Antibody design against a Bacillaceae sporulation protein

The target was a sporulation protein from Bacillaceae, with this sequence: MDVSLRYLLESLSNYIDDDEEANEVYVKLKRNSFKNEKDFSKSLSTREIEKMNQIIKNEIHYANEENDEKRSKELNEVYENLF

The starting antibody Fv, numbered sequentially along its heavy (H:) and light (L:) chains, was: VH: EVQLQESGPGLVKPSQSLSLTCTVTGYSSTSVYSSNWLRQLPGNKLEWMGYISSSGITIYNPSLKRRISITRDTSKNQFFLQLNSVTTEDTATYYCARGSRDTFSFGEYWGQGTSVTVSS VL: DIQMTQTTSSLSASLGDRVTISCRASQDVYKFLNWYQQKPDGTVKLLIYYATRLASGVPSRFSGSGSGTDYSLTISNLDQDDIATYFCQQDYSSPVTFGGGTKLEIK

Co-folded model of the target and the binder:
């Protein structure tokens, strides 16, 4: 699994208990082989993409508040491929 | 040097469709960066209309959802706006813009803008 | 939708002045807040992204600050080239939205 997709999977795991759409995307990502973020994003509906976009932005904000530049850069890469 | 240029008709009649082309030159592939359309309405009102992502996925402003279509031709490095059923309220300056991979901004590079008037 | 408010629509200042332009979001935008300069000829340039970060090629006399719902753009040592309209814009939540703009004039 691509390193960026592993960061997305970890980020999603924080939301699966309280967010139905996040859980559905988490399961999709965990059960399927995707080459990269672009292949994964093509499997998503518009609502799923908007939800993922919001989750990724929240995680980037947290990484920035913790001064975790490596995590911030890697999450930004996921964001750029998903938008 | 990345450059964006809008092109299309400057006058459109009410109830018709508005079609614009953004041509991207310099090293900037529409398959790598997001491609955005915006407009500036009277009174300095900037409105984001929507985009097509690097992967080809579109997201539109809900205010335009049923009237807007954004497409691209990656072989020509162009992307397109179609706005259906226009009214005089669609009179604006239209901009295309390219996103960035490291700023979270859709508007690192902007076209010069093209004026479109909707009038009988 | 997140509404962006720039309560000052027009601002007049002298060369060399320091001016501050304010922007308020209707809800937290978590520093996903950008500033743009629109010159009188209509050309648009990104100045500041992520609330405080300077875009490539932008002079350091431009700076951004803020968090939560309240953000500011500061222009120090005001120059004739700074005659423009300045827009804040949030990119935290779709749809992307802009403030109404603040027109800066030299008196």
């Amino acid at each position: 699994m691509d390193v960026s997709l592993r960061y997305l999977l970890e980020s999603l795991s924080n939301y699966i208990d309280d967010d139905e759409e996040a859980n559905e995307v988490y399961v999709k990502l965990k059960r399927n082989s995707f080459k990269n973020e672009k292949d994964f994003s093509k499997s998503l509906s518009t609502r799923e993409i908007e939800k993922m976009n919001q989750i990724i932005k929240n995680e980037i904000h947290y990484a920035n508040e913790e001064n975790d530049e490596k995590r911030s850069k890697e999450l930004n890469e996921v964001y750029e491929n998903l938008f | 040097e990345v450059q964006l240029q809008e092109s299309g008709p400057g006058l459109v009649k009410p109830s018709q469709s508005l079609s614009l082309t953004c041509t991207v030159t310099g090293y900037s592939s529409t398959s790598v960066y997001s491609s955005n359309w915006l407009r500036q309405l009277p009174g300095n009102k900037l409105e984001w209309m929507g985009y097509i992502s690097s992967s080809g996925i579109t997201i539109y402003n809900p205010s335009l959802k049923r009237r807007i279509s954004i497409t691209r031709d990656t072989s020509k490095n162009q992307f397109f706006l179609q706005l259906n059923s226009v009214t005089t309220e669609d009179t604006a300056t239209y901009y295309c813009a390219r996103g960035s991979r490291d700023t979270f901004s859709f508007g690192e590079y902007w076209g010069q803008g093209t004026s479109v008037t909707v009038s009988s | 939708d997140i509404q962006m408010t720039q309560t000052t629509s027009s601002l007049s200042a002298s060369l060399g002045d320091r001016v501050t332009i304010s922007c308020r979001a209707s809800q937290d935008v978590y520093k996903f807040l950008n500033w743009y300069q629109q010159k009188p000829d209509g050309t648009v340039k990104l100045l500041i992204y992520y609330a405080t970060r300077l875009a490539s090629g932008v002079p350091s006399r431009f700076s951004g600050s803020g968090s939560g719902t309240d953000y500011s753009l500061t222009i120090s040592n005001l120059d004739q080239d700074d005659i423009a309209t300045y827009f804040c814009q949030q990119d935290y939540s779709s749809p992307v939205t802009f403030g109404g703009g603040t027109k800066l004039e030299i008196k």

Every structure and binding outcome described here came from prediction, and none was measured.

The first design made the edit H:S55F in CDR-H2, and predicted affinity was about the same as at the start. H:Ser55 had rested against the target's Lys38 (target residues carry no prefix). The phenylalanine kept that contact and also reached Glu37 and Asn81, but covering more of this polar surface brought no evident gain. The starting antibody remained the current lead.

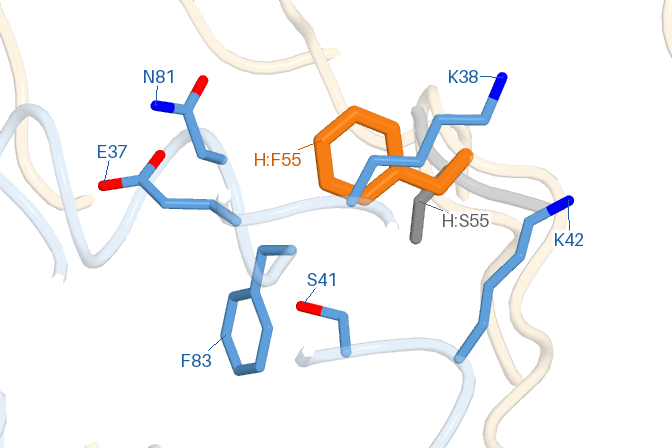
H:S55F is shown near Glu37, Lys38 and Asn81, with the old side chain gray, the new one orange and target residues blue. Only one of the repeated predictions is pictured each time, with dashes for its possible hydrogen bonds; a bond that most other predictions lack is treated as absent in the text.

The second design combined L:Y30D in CDR-L1 with L:Y50H in CDR-L2, and by the model it was far less likely to bind. L:Tyr30 had lain against His61 and formed a backbone hydrogen bond with it, while L:Tyr50 had hydrogen-bonded to His61 and Asn64. The variant could not be placed reliably on the target. Shortening both side chains probably undermined the hold around His61, though their shares of the loss were unknown.

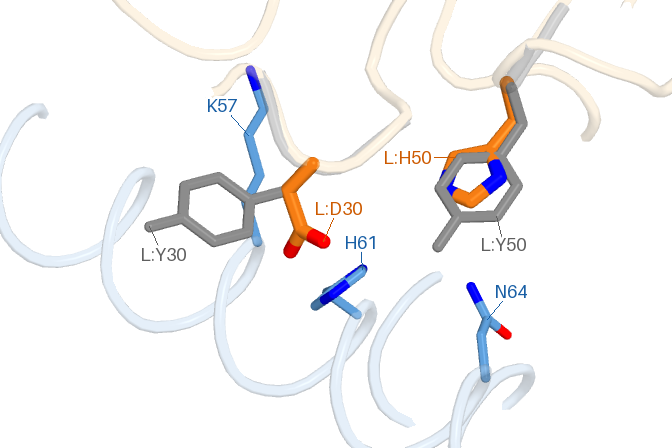
L:Y30D and L:Y50H are laid onto the earlier design's pose, beside Lys57, His61 and Asn64.

With H:S54D and H:I57V, both in CDR-H2, predicted affinity was essentially unchanged. H:Ser54 had only grazed Lys38 and Glu80, and the aspartate found no lasting partner. The valine kept the isoleucine's hydrophobic contact with Ile49 while giving up Ser41. The lost contacts seemed to matter little, and neither edit was carried forward.

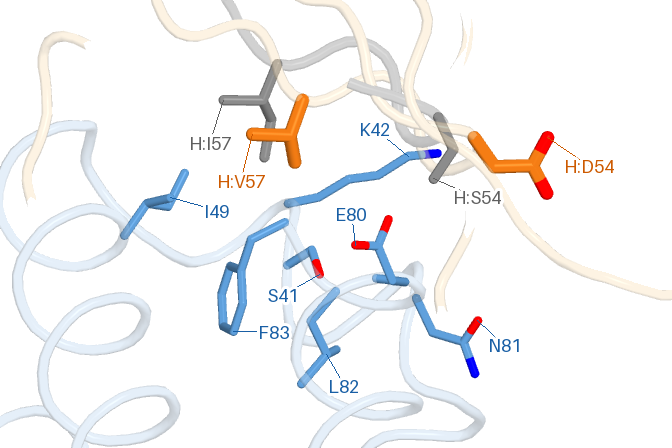
H:S54D and H:I57V are shown with Ser41, Ile49 and Glu80.

The fourth design paired H:F104Y in CDR-H3 with L:Y92E in CDR-L3, and its predicted affinity was lower. The new tyrosine kept the phenylalanine's contacts with Ile60 and Asn76 and added a hydrogen bond to Ser72. L:Tyr92, however, had lain against Gln54 and Lys57 and hydrogen-bonded to Gln54 and Asn58, whereas glutamate merely brushed them. That loss plausibly outweighed the added bond.

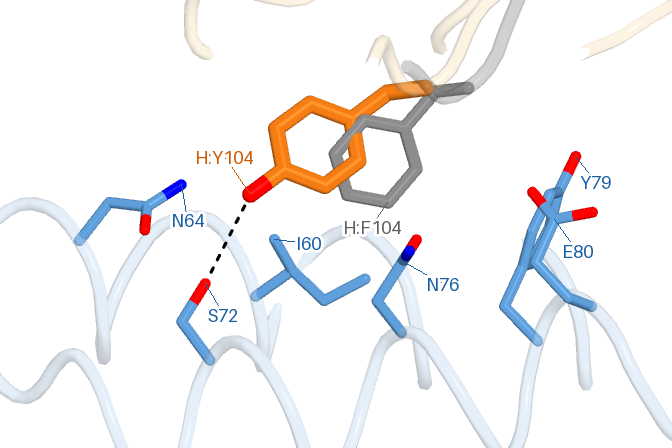
H:F104Y is shown with Ile60, Ser72 and Asn76.

The edit L:F32A in CDR-L1 made binding much less likely, by the model. The phenylalanine ring had sat against Lys57 and Ile60, and with alanine there the prediction settled on no dependable arrangement. Lysine has a long hydrocarbon stem below its charge, so together with isoleucine it offers a nonpolar surface. A methyl group was presumably too small to cover it.

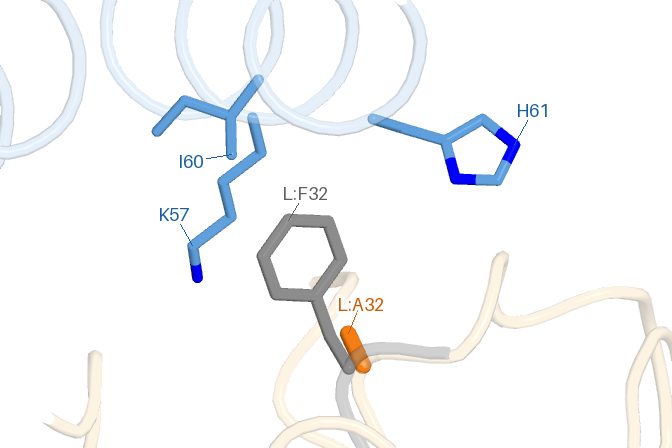
L:F32A is laid onto the earlier design's pose, beside Lys57, Ile60 and His61.

The sixth design carried H:F106S in CDR-H3 and L:F32W, and predicted affinity rose. Tryptophan kept the contacts with Lys57 and Ile60 and added a hydrogen bond to the Lys57 backbone, which its ring NH can donate and phenylalanine cannot. Heavy position 106 had no persistent target contact before or after. Elsewhere, L:Ser94 met Glu50, while H:Phe104 left Ile60 and H:Arg101 lost its backbone bond to Asn76. Tryptophan offered the more direct explanation, but an indirect effect of the serine remained possible. This design became the current lead.

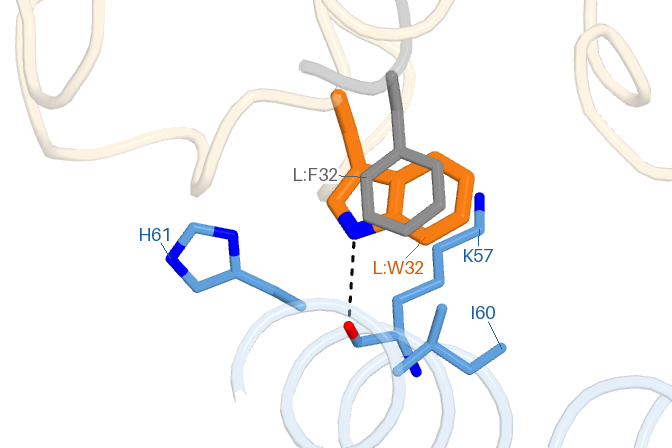
L:F32W is shown with Lys57, Ile60 and His61.

Next came H:R101L and H:F104D in CDR-H3, which together gave higher predicted affinity than the current lead. H:Arg101 had formed a salt bridge with Glu80. Leucine gave that up but nestled against Tyr79, Glu80 and Phe83, a largely aromatic patch suited to a nonpolar side chain. H:Phe104 had by then only skimmed Tyr79 and Phe83, whereas aspartate formed a salt bridge with Lys57 and a hydrogen bond to Tyr79. Either edit could have helped, and both were carried into the new current lead.

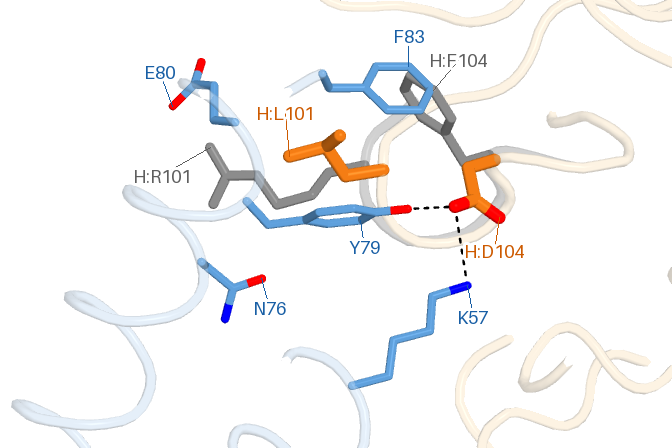
H:R101L and H:F104D are shown with Lys57, Tyr79, Glu80 and Phe83.

The eighth design made H:Y51V in CDR-H2 and the reversion L:W32F, and predicted affinity fell steeply. The phenylalanine touched Lys57, Ile60 and His61 but lacked the bond to the Lys57 backbone. Valine still met Phe83, as H:Tyr51 had, yet H:Val32 and H:Leu101 lost their contacts with that residue. Both sites appeared to have loosened, so the drop could not be assigned to one edit.

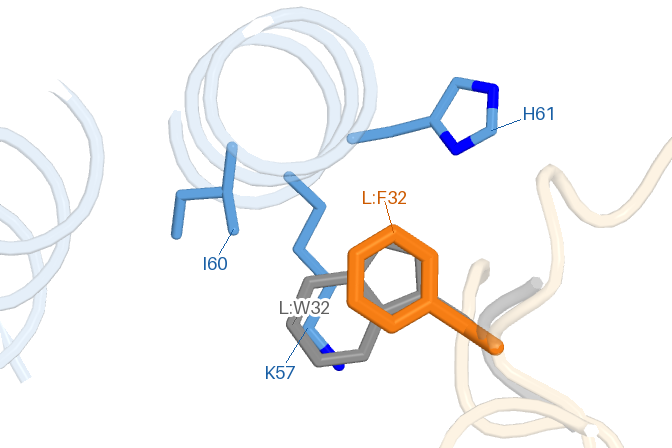
L:W32F is shown with Lys57, Ile60 and His61.

Combining H:Y51M with L:D91W in CDR-L3 left the antibody less likely to bind, by the model. Methionine preserved the contact with Phe83. Tryptophan kept the backbone hydrogen bond that L:Asp91 had made with Lys57, but a neutral ring could not replace its salt bridge. L:Tyr30 also left Asn58, and L:Ser93 lost a bond to Gln54. The missing charge pair was a likely cause, although the methionine may have contributed.

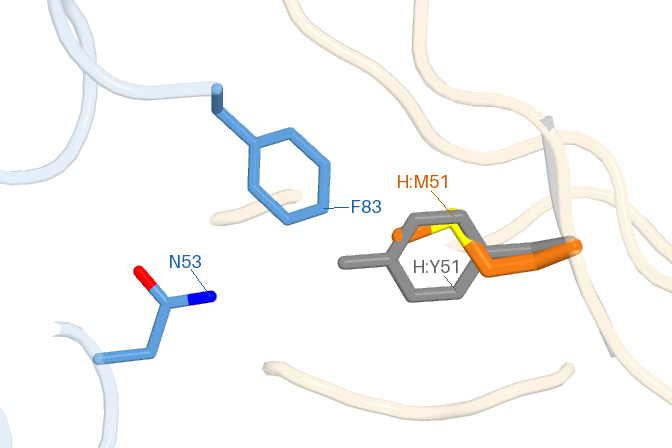
H:Y51M is shown with Asn53 and Phe83.

For the tenth design, with H:L101I and L:S93R, predicted affinity was lower. Isoleucine touched Tyr79, Glu80 and Phe83 just as leucine had. In CDR-L3, L:Ser93 had hydrogen-bonded to Gln54, which the long arginine hardly reached, though L:Tyr92 picked up a bond to that residue. The contacts changed too little to explain the result clearly.

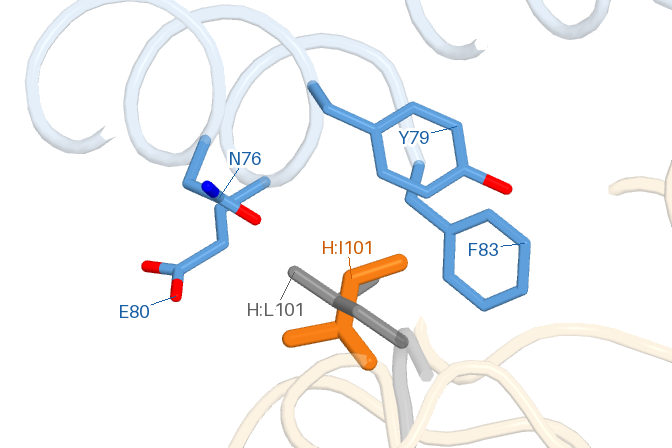
H:L101I is shown with Tyr79, Glu80 and Phe83.

The single edit L:Y30L raised predicted affinity. Leucine kept the tyrosine's contacts with Asn58 and His61, including the backbone hydrogen bond to His61, and also reached Tyr62. Elsewhere, H:Ile57 gained contact with Ile49, and L:Tyr92 drew away from Lys57. A compact, branched hydrophobic group apparently fitted beside the His61 and Tyr62 rings better than another ring did. The design took over as the current lead.

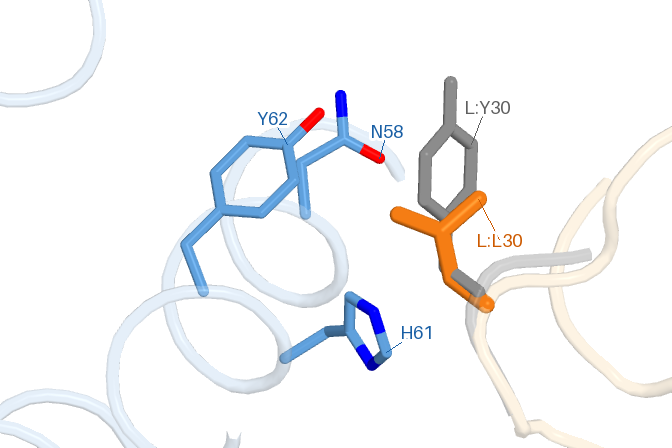
L:Y30L is shown with Asn58, His61 and Tyr62.

The twelfth design introduced H:S53N and H:S55F into CDR-H2, and by the model it was less likely to bind. In the current lead, H:Ser53 touched Phe83 and H:Ser55 hydrogen-bonded to its backbone. The asparagine kept only a faint contact, and the new ring lay against Lys38, Ser41, Asn81 and Leu82 without that bond. H:Val32, H:Ser34 and H:Tyr51 lost Phe83 too, suggesting that the larger side chains disturbed the pocket around it.

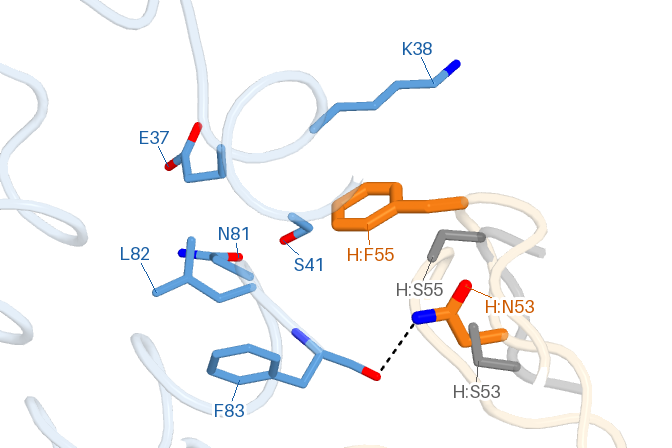
H:S53N and H:S55F are shown with Lys38, Ser41, Asn81, Leu82 and Phe83.

When H:S55F was paired with L:S94T in CDR-L3, predicted affinity was far lower. The phenylalanine touched Lys38, Leu82 and Phe83 but lacked the serine's hydrogen bond, and H:Ser34, H:Ser53 and H:Leu101 all parted from Phe83. Threonine retained the hydrogen bond from L:Ser94 to Glu50, though not the close fit against it. Most of the visible damage lay around Phe83.

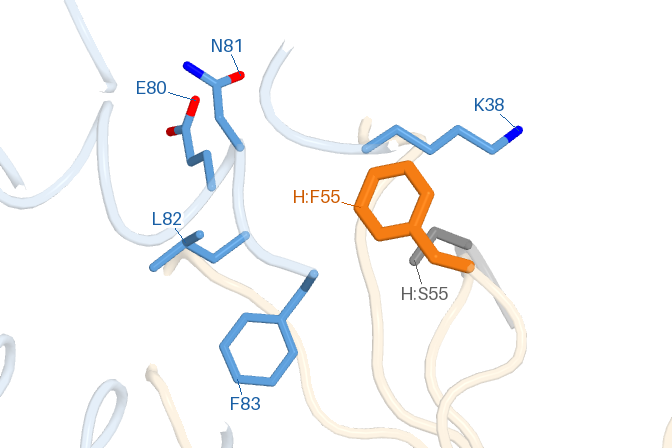
H:S55F is shown with Lys38, Leu82 and Phe83.

The combination of H:S54K and H:S55F lowered predicted affinity. Lysine made fuller contact with Phe83 than H:Ser54 had, while the phenylalanine rested on Lys38 and gave up the bond to the Phe83 backbone. H:Ile57 and H:Ile59 gained contacts with Ser41, Lys42 and Thr46, but H:Val32 and H:Ser34 lost Phe83 and H:Leu101 lost Tyr79. The gains at the edge apparently did not repay the losses in the pocket.

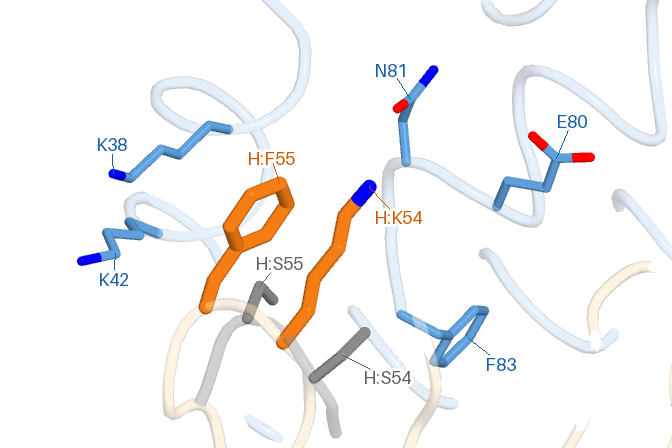
H:S54K and H:S55F are shown with Lys38, Lys42 and Phe83.

The fifteenth design carried H:S53N alone and was less likely to bind, by the model. Asparagine scarcely met Phe83, and H:Ser34 and H:Tyr51 lost their contacts with it. The hydrogen bond to the Phe83 backbone passed from H:Ser55 to H:Ser54. Even a modest increase in size at this position seemed enough to unsettle the pocket.

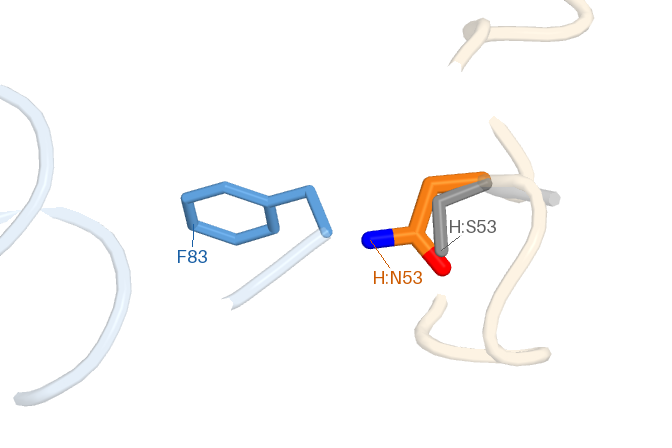
H:S53N is shown with Phe83.

H:S55F on its own sharply reduced predicted affinity relative to the current lead. The ring lay against Asn81 and Leu82, the bond to the Phe83 backbone vanished, and H:Val32, H:Tyr51 and H:Ser53 all lost Phe83. The same edit had been neutral in the starting antibody, where the serine made no such bond. Its cost therefore seemed to depend on the role the serine had since acquired. The contacts did not explain why the pairings with H:S53N and H:S54K had suffered less.

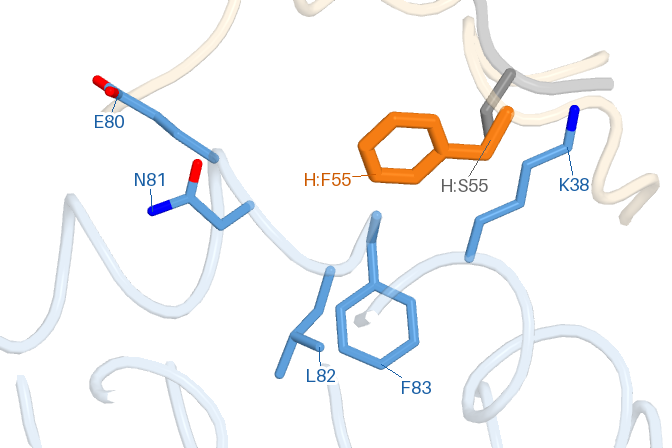
H:S55F is shown with Asn81, Leu82 and Phe83.

With H:S54K and L:S94T together, binding was less likely, by the model. The lysine only brushed Glu80, Asn81 and Phe83, forming no salt bridge, and threonine again kept just the hydrogen bond to Glu50. H:Val32 and H:Ser34 left Phe83, and H:Ser55 lost its bond to that backbone. The lysine may have shifted CDR-H2, but its effect was not separated from the threonine's.

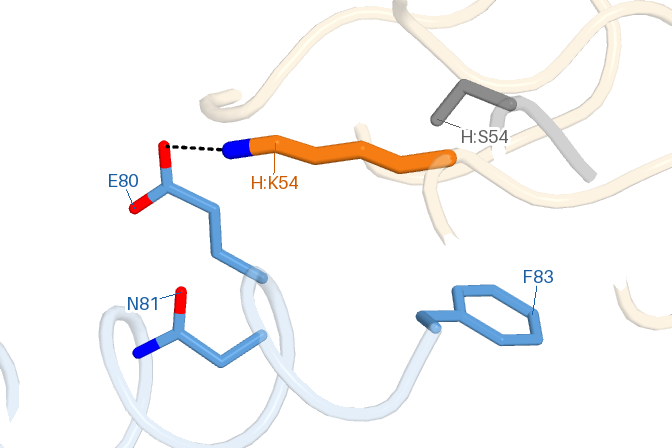
H:S54K is shown with Glu80, Asn81 and Phe83.

The eighteenth design joined H:V32R in CDR-H1 to L:Y92M, and predicted affinity dropped a long way. H:Val32 had fitted against Glu80 and Phe83, and arginine traded those contacts for a hydrogen bond to the Phe83 backbone. Methionine kept the contact that L:Tyr92 had made with Gln54 but lost Asn58, hydrogen bond included. A new polar bond evidently did not make up for the poorer fit at these sites.

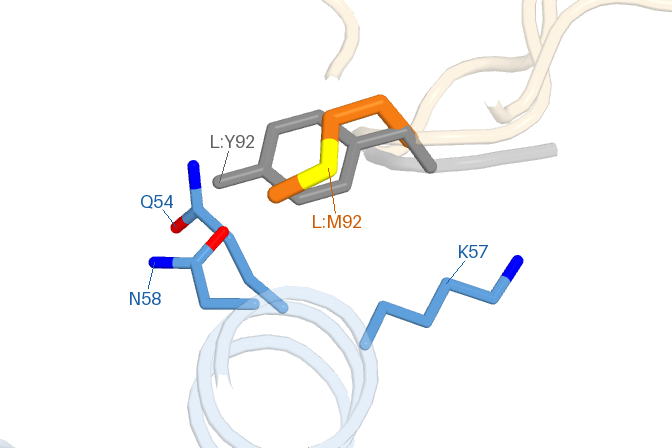
L:Y92M is shown with Gln54, Lys57 and Asn58.

The best design overall was the eleventh, carrying H:R101L, H:F104D, H:F106S, L:Y30L and L:F32W. Its interface was confidently modelled, and its predicted affinity was far higher than that of the starting antibody.

Its sequence was: VH: EVQLQESGPGLVKPSQSLSLTCTVTGYSSTSVYSSNWLRQLPGNKLEWMGYISSSGITIYNPSLKRRISITRDTSKNQFFLQLNSVTTEDTATYYCARGSLDTDSSGEYWGQGTSVTVSS VL: DIQMTQTTSSLSASLGDRVTISCRASQDVLKWLNWYQQKPDGTVKLLIYYATRLASGVPSRFSGSGSGTDYSLTISNLDQDDIATYFCQQDYSSPVTFGGGTKLEIK

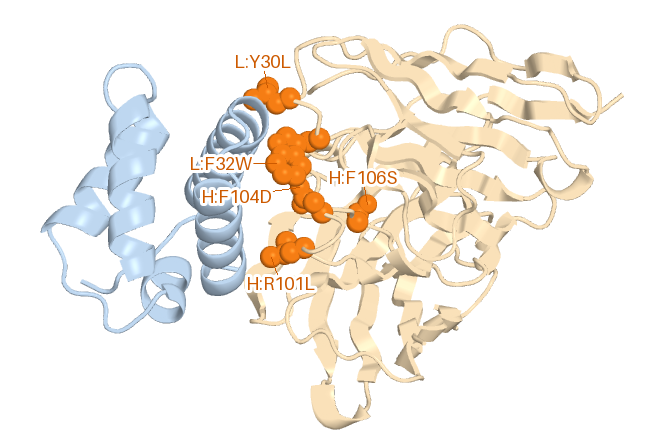
The whole final complex is shown with the target pale blue, the binder pale orange and the side chains that differ from the start as orange spheres.

The predictions favored a binder that held two parts of this target. One was the helical stretch from Glu50 to Glu65, centered on Lys57 and His61. Lys57 was best served by a large aromatic, L:Trp32, which covered it and Ile60 and bonded to its backbone, and by the acidic L:Asp91 and H:Asp104. Hydrophobic L:Leu30 suited His61 and Tyr62. Around these, L:Tyr50 and L:Tyr92 supplied rings and hydrogen bonds at Asn64 and Asn58, L:Ser94 bonded to Glu50, and L:Lys31 paired with Glu65.

The other part was Phe83, at the end of the target sequence, with nearby Tyr79 and Glu80. Here the predictions favored a pocket of nonpolar H:Val32 and H:Leu101, aromatic H:Tyr51, and small serines at heavy positions 34, 53 and 55, the last bonding to the Phe83 backbone. The clearest things to avoid were a tiny side chain at light position 32 and, once the pocket had formed, larger ones at heavy positions 53 and 55. On the weaker evidence of paired edits, the predictions also favored keeping the charge of L:Asp91 and the tyrosines at heavy position 51 and light positions 50 and 92, and avoiding new contacts gained at the expense of the fit around Phe83.